# An antibody Fv against oncomodulin

Target, oncomodulin: MSITDILSADDIAAALQECQDPDTFEPQKFFQTSGLSKMSASQLKDIFQFIDNDQSGYLDEDELKYFLQRFQSDARELTESETKSLMDAADNDGDGKIGADEFQEMVHS

Starting Fv: VH: QVQLVQSGAEVKKPGASVKVSCKASGYTSTDAFMHWVRQAPGQGLEWMGRISVDVGFTKYAPRLQDRVTMTRDTSTSTVYMELSSLRSEDTAVYYCARSERGKGPGMPVWGQGTTVTVSS VL: DVVMTQSPLSLPVTLGQPASISCKSSQSLAREGRDTSLNWFQQRPGQSPRRLIYKVSNRDSGVPDRFSGSGSGTDFTLKISRVEAEDVGVYYCMQGIHLPYTFGQGTRLEIK

The two are predicted to dock like this:
């Protein structure tokens, strides 16, 4: 699956432009501008599987650093602070892992 | 070992706000969450929300999200919980409790509790 | 909200005898490949809660080995192999999987 099968390339570009500078990434704003917030549960599961680079079923902090690069390969890495904020937004039990259900819940929160 | 020391007891009237502080001492890593849990007289425990110490991200219990605000001051290792529009049902002991990032929300360290009494 | 139901709510026990407390969740706390955050706390009279058990069965530091936790899915148990006088208090289970985190209503343990 290509990410542009589900999300608009223009929306992705706009979302990335909004957070192009370090420490300007805000998860909920990114989800709104990219169109993620409008996706169904089924679509978010497909997107999660695409983001889950090693197919472990989870995203950890090391994988989240590259979150933006899953949408555009030449995008910047998240800063340590941004990575922790994204993890904290999604990781309901604080175990350092984000599952598909937690990802969906974070996007629709 | 980490110790959590909370601010003293408060007596408030309905409609007022209260702000309770929780200061961490000892090992003071910011790689943690601070939770707030309250206990009405003779009742069980109610989780109110949490704040990440390092980045300040908050999650609130839905029943309270319109009235609760949690903040932190990393320079003093202190977190704050503010509850607004108080009513008699908010009379309780308010606890802060700490969990380590990545270790789950089991809250191994608790403050001594702060009694908040709301009465007319 | 996930409802955590404890039984019994009152537990008189003879000193030196075993005690067992049940905690049932309104929905499964099992997750594929991830730990179940089911935790047990003790609150002695006039004191703050103290964690005893985390992630179903792991004893916290300084907790005597007479305390043990077990269970899965929706059914969880705290056991005390030999109740001592210092064990008097109220015991709470807590699920830390679904927001808001929720506690059981508590089990008051007394020496009879």
């Amino acid at each position: 699956m290509s990410i542009t099968d589900i999300l608009s390339a223009d929306d992705i570009a706009a979302a990335l432009q909004e957070c192009q500078d370090p420490d300007t990434f805000e998860p909920q704003k990114f989800f709104q501008t990219s169109g993620l917030s409008k996706m169904s549960a089924s679509q978010l599961k497909d997107i999660f599987q695409f983001i889950d680079n090693d197919q472990s079923g989870y995203l950890d902090e090391d994988e989240l650093k590259y979150f933006l690069q899953r949408f555009q390969s030449d995008a910047r890495e998240l800063t340590e602070s941004e990575t922790k904020s994204l993890m904290d937004a999604a990781d309901n039990d604080g175990d350092g892992k984000i599952g598909a259900d937690e990802f969906q819940e974070m996007v629709h929160s | 070992q980490v110790q959590l020391v909370q601010s003293g007891a408060e007596v408030k009237k309905p409609g007022a706000s209260v702000k309770v502080s929780c200061k961490a001492s000892g090992y003071t890593s910011t790689d943690a969450f601070m939770h707030w849990v309250r206990q009405a007289p003779g009742q069980g425990l109610e989780w109110m929300g949490r704040i990440s110490v390092d980045v300040g991200f908050t999650k609130y219990a839905p029943r309270l999200q319109d009235r609760v605000t949690m903040t932190r001051d990393t320079s003093t290792s202190t977190v704050y919980m503010e509850l607004s529009s108080l009513r008699s049902e908010d009379t309780a002991v308010y606890y802060c409790a700490r969990s380590e990032r990545g270790k789950g929300p089991g809250m191994p360290v608790w403050g001594q509790g702060t009694t908040v009494t709301v009465s007319s | 909200d996930v409802v955590m139901t404890q039984s019994p709510l009152s537990l008189p026990v003879t000193l030196g005898q075993p005690a067992s407390i049940s905690c049932k969740s309104s929905q499964s706390l099992a997750r594929e490949g991830r730990d179940t955050s089911l935790n047990w706390f003790q609150q002695r009279p006039g004191q703050s809660p103290r964690r005893l058990i985390y992630k179903v069965s792991n004893r916290d530091s300084g907790v005597p080995d007479r305390f043990s936790g077990s269970g899965s899915g929706t059914d969880f148990t705290l056991k005390i192999s030999r109740v001592e006088a210092e064990d008097v208090g109220v015991y709470y289970c807590m699920q830390g999987i679904h927001l808001p985190y929720t506690f059981g209503q508590g089990t008051r343990l007394e020496i009879k």

Oncomodulin is a small calcium-binding protein of the parvalbumin family. The site covers a helical stretch from Ser81 to Ala89, an acidic loop from Asp91 to Gly99, and part of the next helix, including Glu102.

All structures and binding outcomes here are computed predictions, not measurements. Numbering is sequential along each chain. Antibody residues are marked heavy or light, and unmarked residues belong to the target. Each variant is compared with its parent, the best design so far.

## The acidic loop

Problem: Heavy Gly102 makes a backbone hydrogen bond with Gly94. Is the heavy G102H variant predicted to lose affinity?

Solution: No, predicted affinity is preserved, and the parent stays. Histidine keeps that bond and adds one to the Gly96 backbone, while light Arg34 loses its salt bridge to Asp91. The changes may cancel.

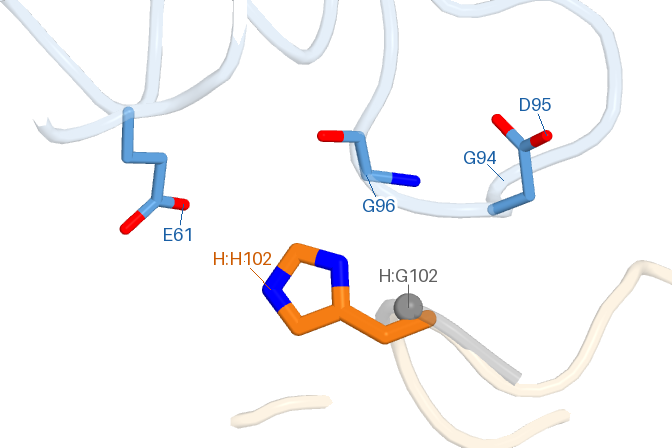
Heavy G102H near Gly94 and Gly96, with the old residue gray, the new one orange and target residues blue. Only one of the repeated predictions is pictured each time, with dashes for its possible hydrogen bonds; the text counts only contacts that most of the models share.

Problem: Heavy Arg50 hydrogen-bonds to the backbones of Asp88, Asp91 and Asn92, heavy Lys103 shares a backbone bond with Gly94, and light Arg31 pairs with Asp93 and Asp95. Would heavy R50H/K103N with light R31T be expected to bind less well than the parent?

Solution: Yes, its predicted binding is far weaker, and no reliable complex emerges. Stripping positive charge from a surface facing an acidic loop is a likely cause, though no single substitution can be blamed.

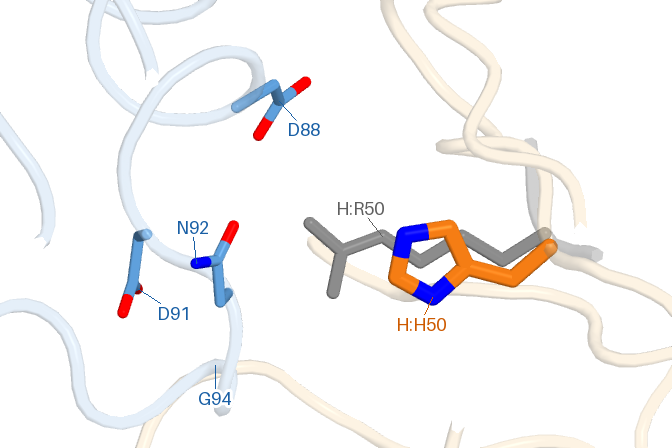
Heavy R50H beside Asp88, Asp91 and Asn92.

## The CDR3 loops around Asn92 and Asp93

Problem: Heavy Pro105 rests against Asp93, while light Tyr101 lies against Asn92 and hydrogen-bonds to its backbone. Does heavy P105G with light Y101N improve predicted binding?

Solution: Yes, and this variant becomes the parent. The glycine only grazes Asp93, and the asparagine has no consistent partner. Heavy Arg50 settles against Asn92 and heavy Val55 against Ser85, while heavy Phe33 and heavy Lys103 lose contacts. Smaller residues may let the Fv seat itself better, but their contributions cannot be separated.

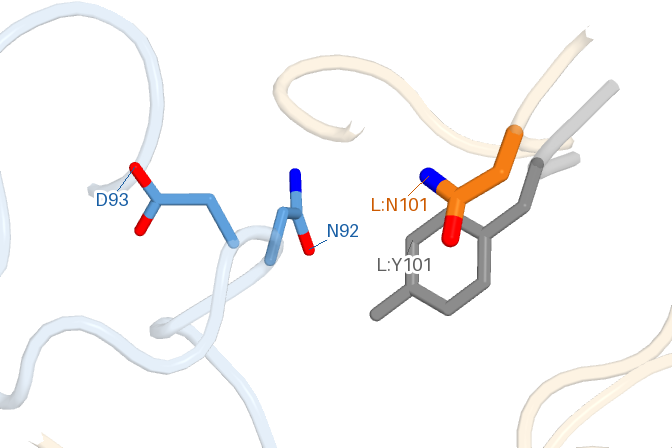
Light Y101N beside Asn92 and Asp93.

Problem: Heavy Asp54 forms a salt bridge with Lys84, and light Ile97 brushes Asn92 and Asp93. How does heavy D54S with light I97F compare with the parent?

Solution: It is predicted to underperform the parent. Serine gives up the salt bridge. Phenylalanine presses against Asn92, Asp93 and Glu102, and light Arg34 loses its pairing with Asp93. An aromatic ring among acidic groups may be poor compensation, although either substitution could be responsible.

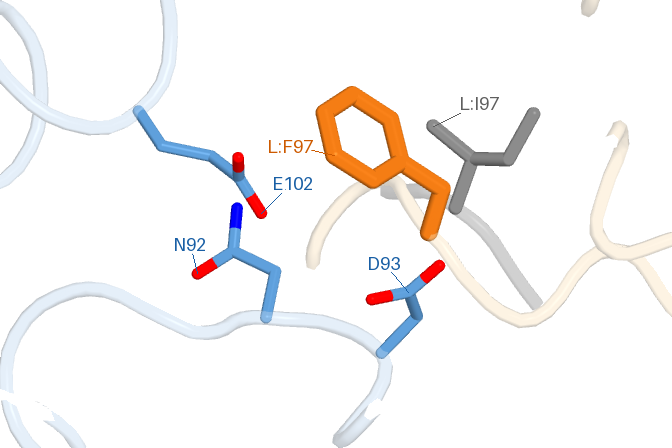
Light I97F with Asn92, Asp93 and Glu102.

Problem: Heavy Gly105 makes only glancing contact with Asp93. What is the binding verdict on heavy G105S?

Solution: Indifferent: no real change is predicted, so the parent stays. Serine hydrogen-bonds to the Asp93 backbone, but the recently gained packing of heavy Arg50 and heavy Val55 disappears, perhaps offsetting the benefit.

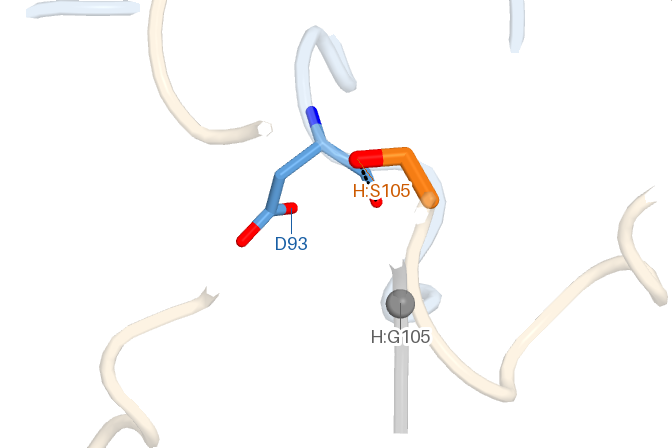
Heavy G105S next to Asp93.

## CDR-H3 at the helix–loop junction

Problem: Heavy Arg101 forms salt bridges with Asp88 and Asp91 and lies against Met87, Gly94 and Gly96. Is the heavy R101Y variant predicted to lose affinity?

Solution: Yes, a large loss is predicted, with no dependable placement on the target. This lone substitution shows that the arginine matters, probably because neutral tyrosine cannot replace its charge pairing with the aspartates.

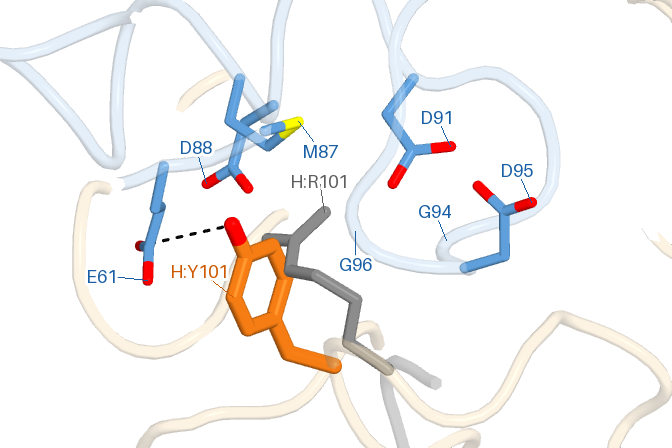
Heavy R101Y among Met87, Asp88, Asp91 and Gly94.

Problem: Heavy Glu100 just reaches Gly94, while heavy Arg101 pairs with Asp88 and Asp91. Would heavy E100Q/R101W be expected to bind less well than the parent?

Solution: Yes, its predicted binding is much weaker, and the complex cannot be modelled reliably. Net charge is unchanged, which suggests that the positive group's location matters, or that tryptophan fits poorly.

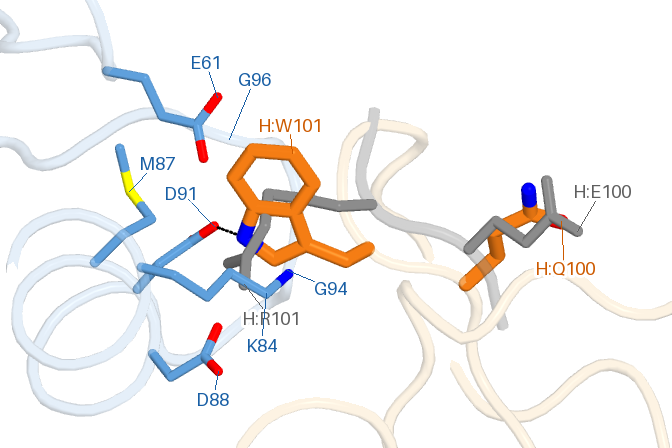
Heavy E100Q/R101W near Asp88, Asp91 and Gly94.

## CDR-H2 along the helix

Problem: Heavy Phe33 skims Asp88, Asp91 and Gly94, heavy Ser52 hydrogen-bonds to Asp88, and heavy Val55 sits against Lys84 and Ser85. Does heavy F33Y/S52R/V55Y improve predicted binding?

Solution: No, predicted binding is far worse. Heavy Tyr33 bonds to Asp88, and heavy Tyr55 contacts Ser81 and Lys84. Heavy Arg52 reaches Glu61 but brings positive charge close to Lys84, which loses its salt bridge to heavy Asp54. Added bulk and repulsion plausibly outweigh the new contacts.

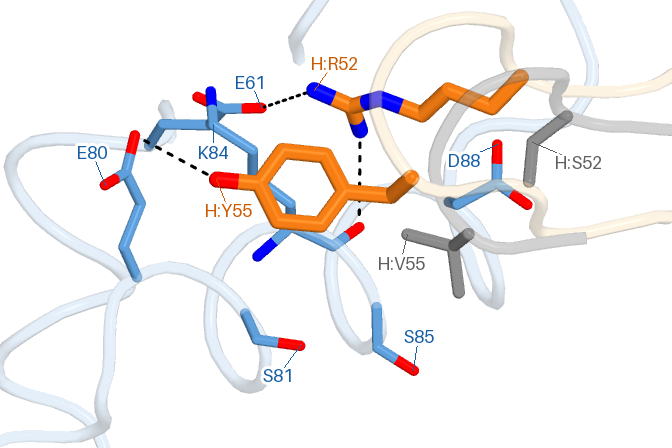
Heavy S52R/V55Y with Glu61, Ser81, Lys84 and Asp88.

Problem: Heavy Ser52 bonds to Asp88, and heavy Gly102 to the Gly94 backbone. How does heavy S52N/G102A compare with the parent?

Solution: It is predicted to underperform by a wide margin, and no convincing binding mode appears. Heavy position 102 accepted histidine earlier, so suspicion falls on replacing the compact serine, though this variant does not isolate it.

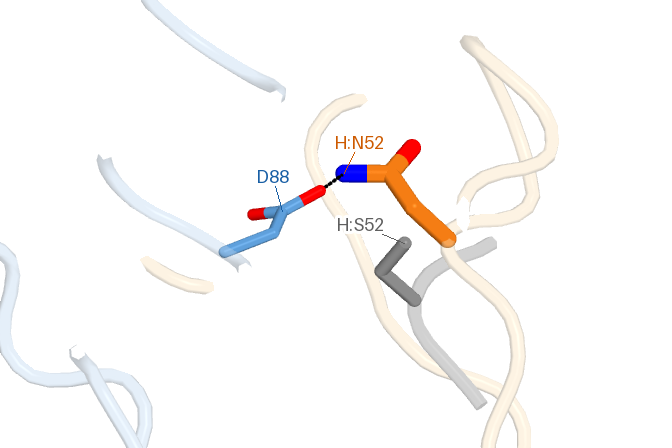
Heavy S52N beside Asp88.

Problem: Heavy Phe57 lies over Asp88 and Ala89. What is the binding verdict on heavy F57Y?

Solution: Indifferent: predicted binding hardly changes, and the parent stays. Tyrosine covers the same residues, so its hydroxyl seems to add little. A new hydrogen bond from light His98 to Glu105 brings no evident benefit.

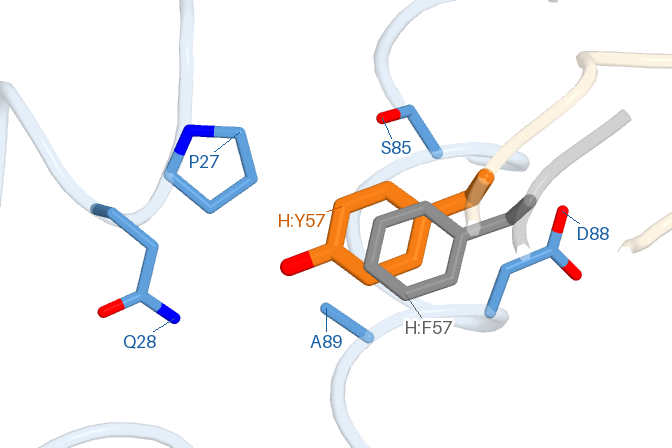
Heavy F57Y near Ser85, Asp88 and Ala89.

Problem: Heavy Val55 contacts Lys84 and Ser85, heavy Phe57 covers Asp88 and Ala89, and heavy Gly105 grazes Asp93. Is heavy V55Q/F57V/G105S predicted to lose affinity?

Solution: No, it gains predicted affinity and becomes the parent. Glutamine hydrogen-bonds to Ser81 and Ser85, valine fits against Ser85, Asp88 and Ala89, and the new serine only brushes Asp93. The gain comes despite losing the bridge from heavy Asp54 to Lys84. Since heavy G105S alone was neutral, a better match to the helix's polar face is the likelier explanation.

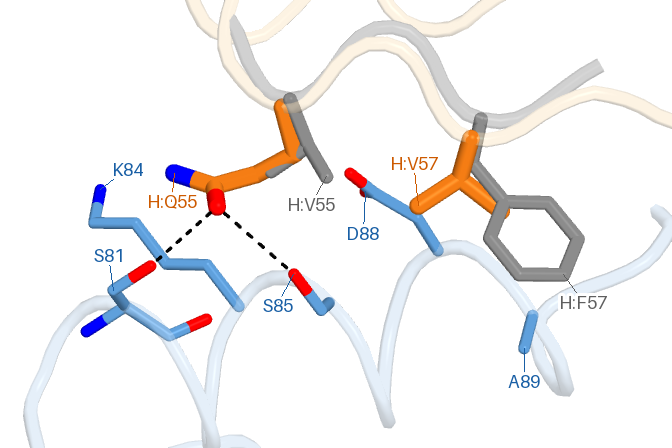
Heavy V55Q/F57V along Ser81, Ser85, Asp88 and Ala89.

Problem: Heavy Lys59 touches Ala89 and hydrogen-bonds to its backbone. Does heavy K59Q improve predicted binding?

Solution: Yes, and the variant becomes the parent. Glutamine bonds to the backbones of both Asp88 and Ala89. Its amide probably suits the carbonyls exposed at the end of the helix.

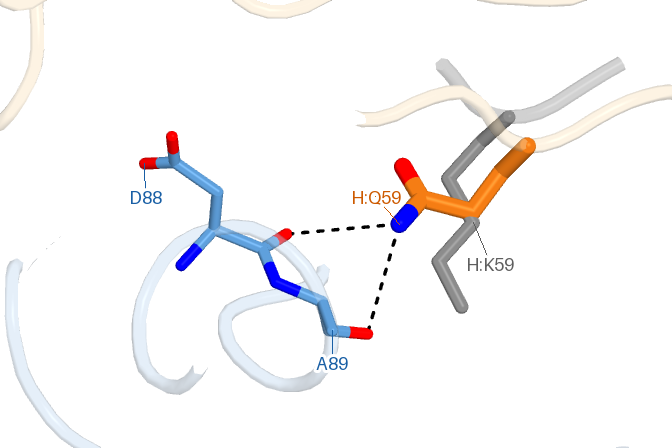
Heavy K59Q beside Asp88 and Ala89.

## Across helix and loop

Problem: Heavy Gln55 bonds to Ser81 and Ser85, heavy Gln59 to the helix backbone, and heavy Arg101 pairs with Asp88 and Asp91. Would heavy Q55V/Q59K/R101Y be expected to bind less well than the parent?

Solution: Yes, its predicted binding is far weaker. Valine retains only Lys84 contact, and lysine bonds only to Ala89. Tyrosine hydrogen-bonds to Glu61 but forfeits the aspartate bridges. Given the result for heavy R101Y alone, that loss probably dominates, even though heavy Asp31 and heavy Asp54 regain bridges to Lys84.

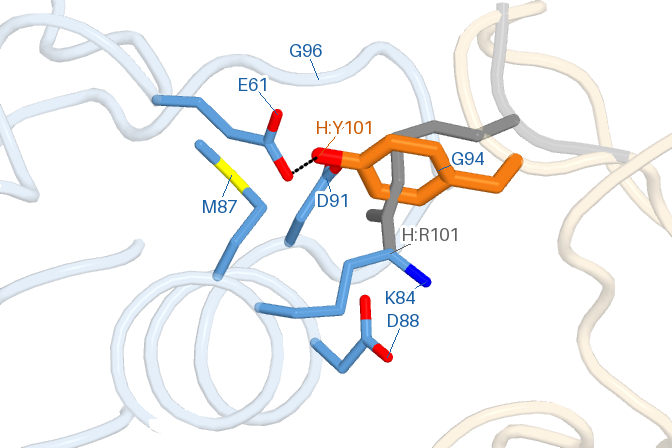
Heavy R101Y with Glu61, Lys84, Asp88 and Asp91.

Problem: Heavy Ser52 bonds to Asp88, and in this parent heavy Ser105 bonds to the Asp93 backbone. How does heavy S52H/S105N compare with the parent?

Solution: It probably falls far short, and no trustworthy complex is predicted. Crowding at heavy position 52 would fit the other variants that enlarge it, but the asparagine may contribute.

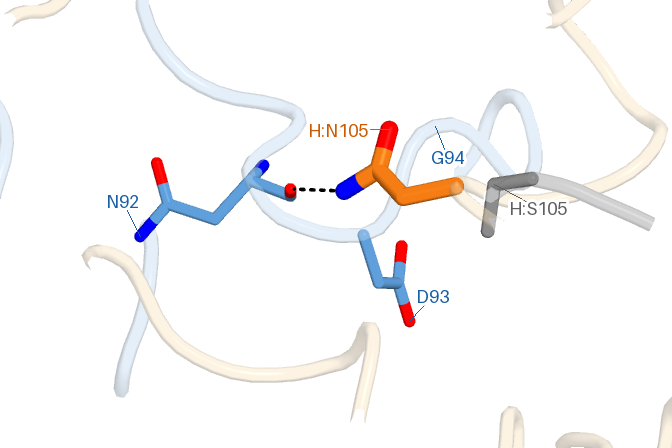
Heavy S105N near Asn92, Asp93 and Gly94.

Problem: Heavy Arg50 bonds to the backbones of Asp88, Asp91 and Asn92, heavy Val57 contacts Ser85, Asp88 and Ala89, and light Arg31 pairs with Asp93, Asp95 and Glu102. What is the binding verdict on heavy R50S/V57T with light R31H?

Solution: Unfavorable: predicted binding is much weaker. Neither arginine's replacement keeps a lasting contact, and threonine rests only on Asp88. New bonds to Asp93 from heavy Ser105 and light Ser37 apparently cannot compensate. Both variants that remove these arginines remove them together, so their separate importance is unknown.

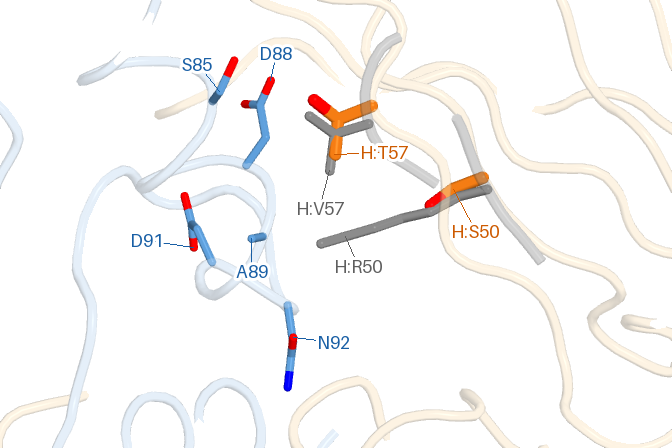
Heavy R50S/V57T with Ser85, Asp88, Asp91 and Asn92.

## The whole interface

The best design overall carries heavy V55Q/F57V/K59Q/P105S and light Y101N. It has a confidently modelled interface and is predicted to bind far better than the starting Fv.

Its sequence: VH: QVQLVQSGAEVKKPGASVKVSCKASGYTSTDAFMHWVRQAPGQGLEWMGRISVDQGVTQYAPRLQDRVTMTRDTSTSTVYMELSSLRSEDTAVYYCARSERGKGSGMPVWGQGTTVTVSS VL: DVVMTQSPLSLPVTLGQPASISCKSSQSLAREGRDTSLNWFQQRPGQSPRRLIYKVSNRDSGVPDRFSGSGSGTDFTLKISRVEAEDVGVYYCMQGIHLPNTFGQGTRLEIK

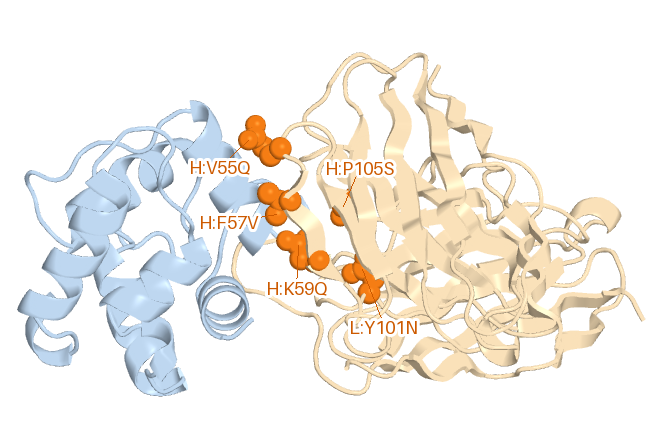
The final complex, with oncomodulin pale blue, the Fv pale orange and side chains that differ from the start as orange spheres.

The predictions favor arginines facing the acidic site. Heavy Arg101, paired with Asp88 and Asp91, has the most direct support. Heavy Arg50 and light Arg31 are supported jointly, while light Arg34 makes salt bridges but is untested.

Along the helix, they favor a small hydrogen-bonding serine at heavy 52, glutamine at heavy 59, and glutamine at heavy 55 together with valine at heavy 57. Near Asn92 and Asp93, they favor glycine or serine at heavy 105 combined with asparagine at light 101.

They argue against aromatics at heavy 101, against removing the arginines that face the loop, and probably against larger side chains at heavy 52. Extra contacts alone do not ensure better predicted binding, especially when they come at the expense of those around Asp88 and the acidic loop.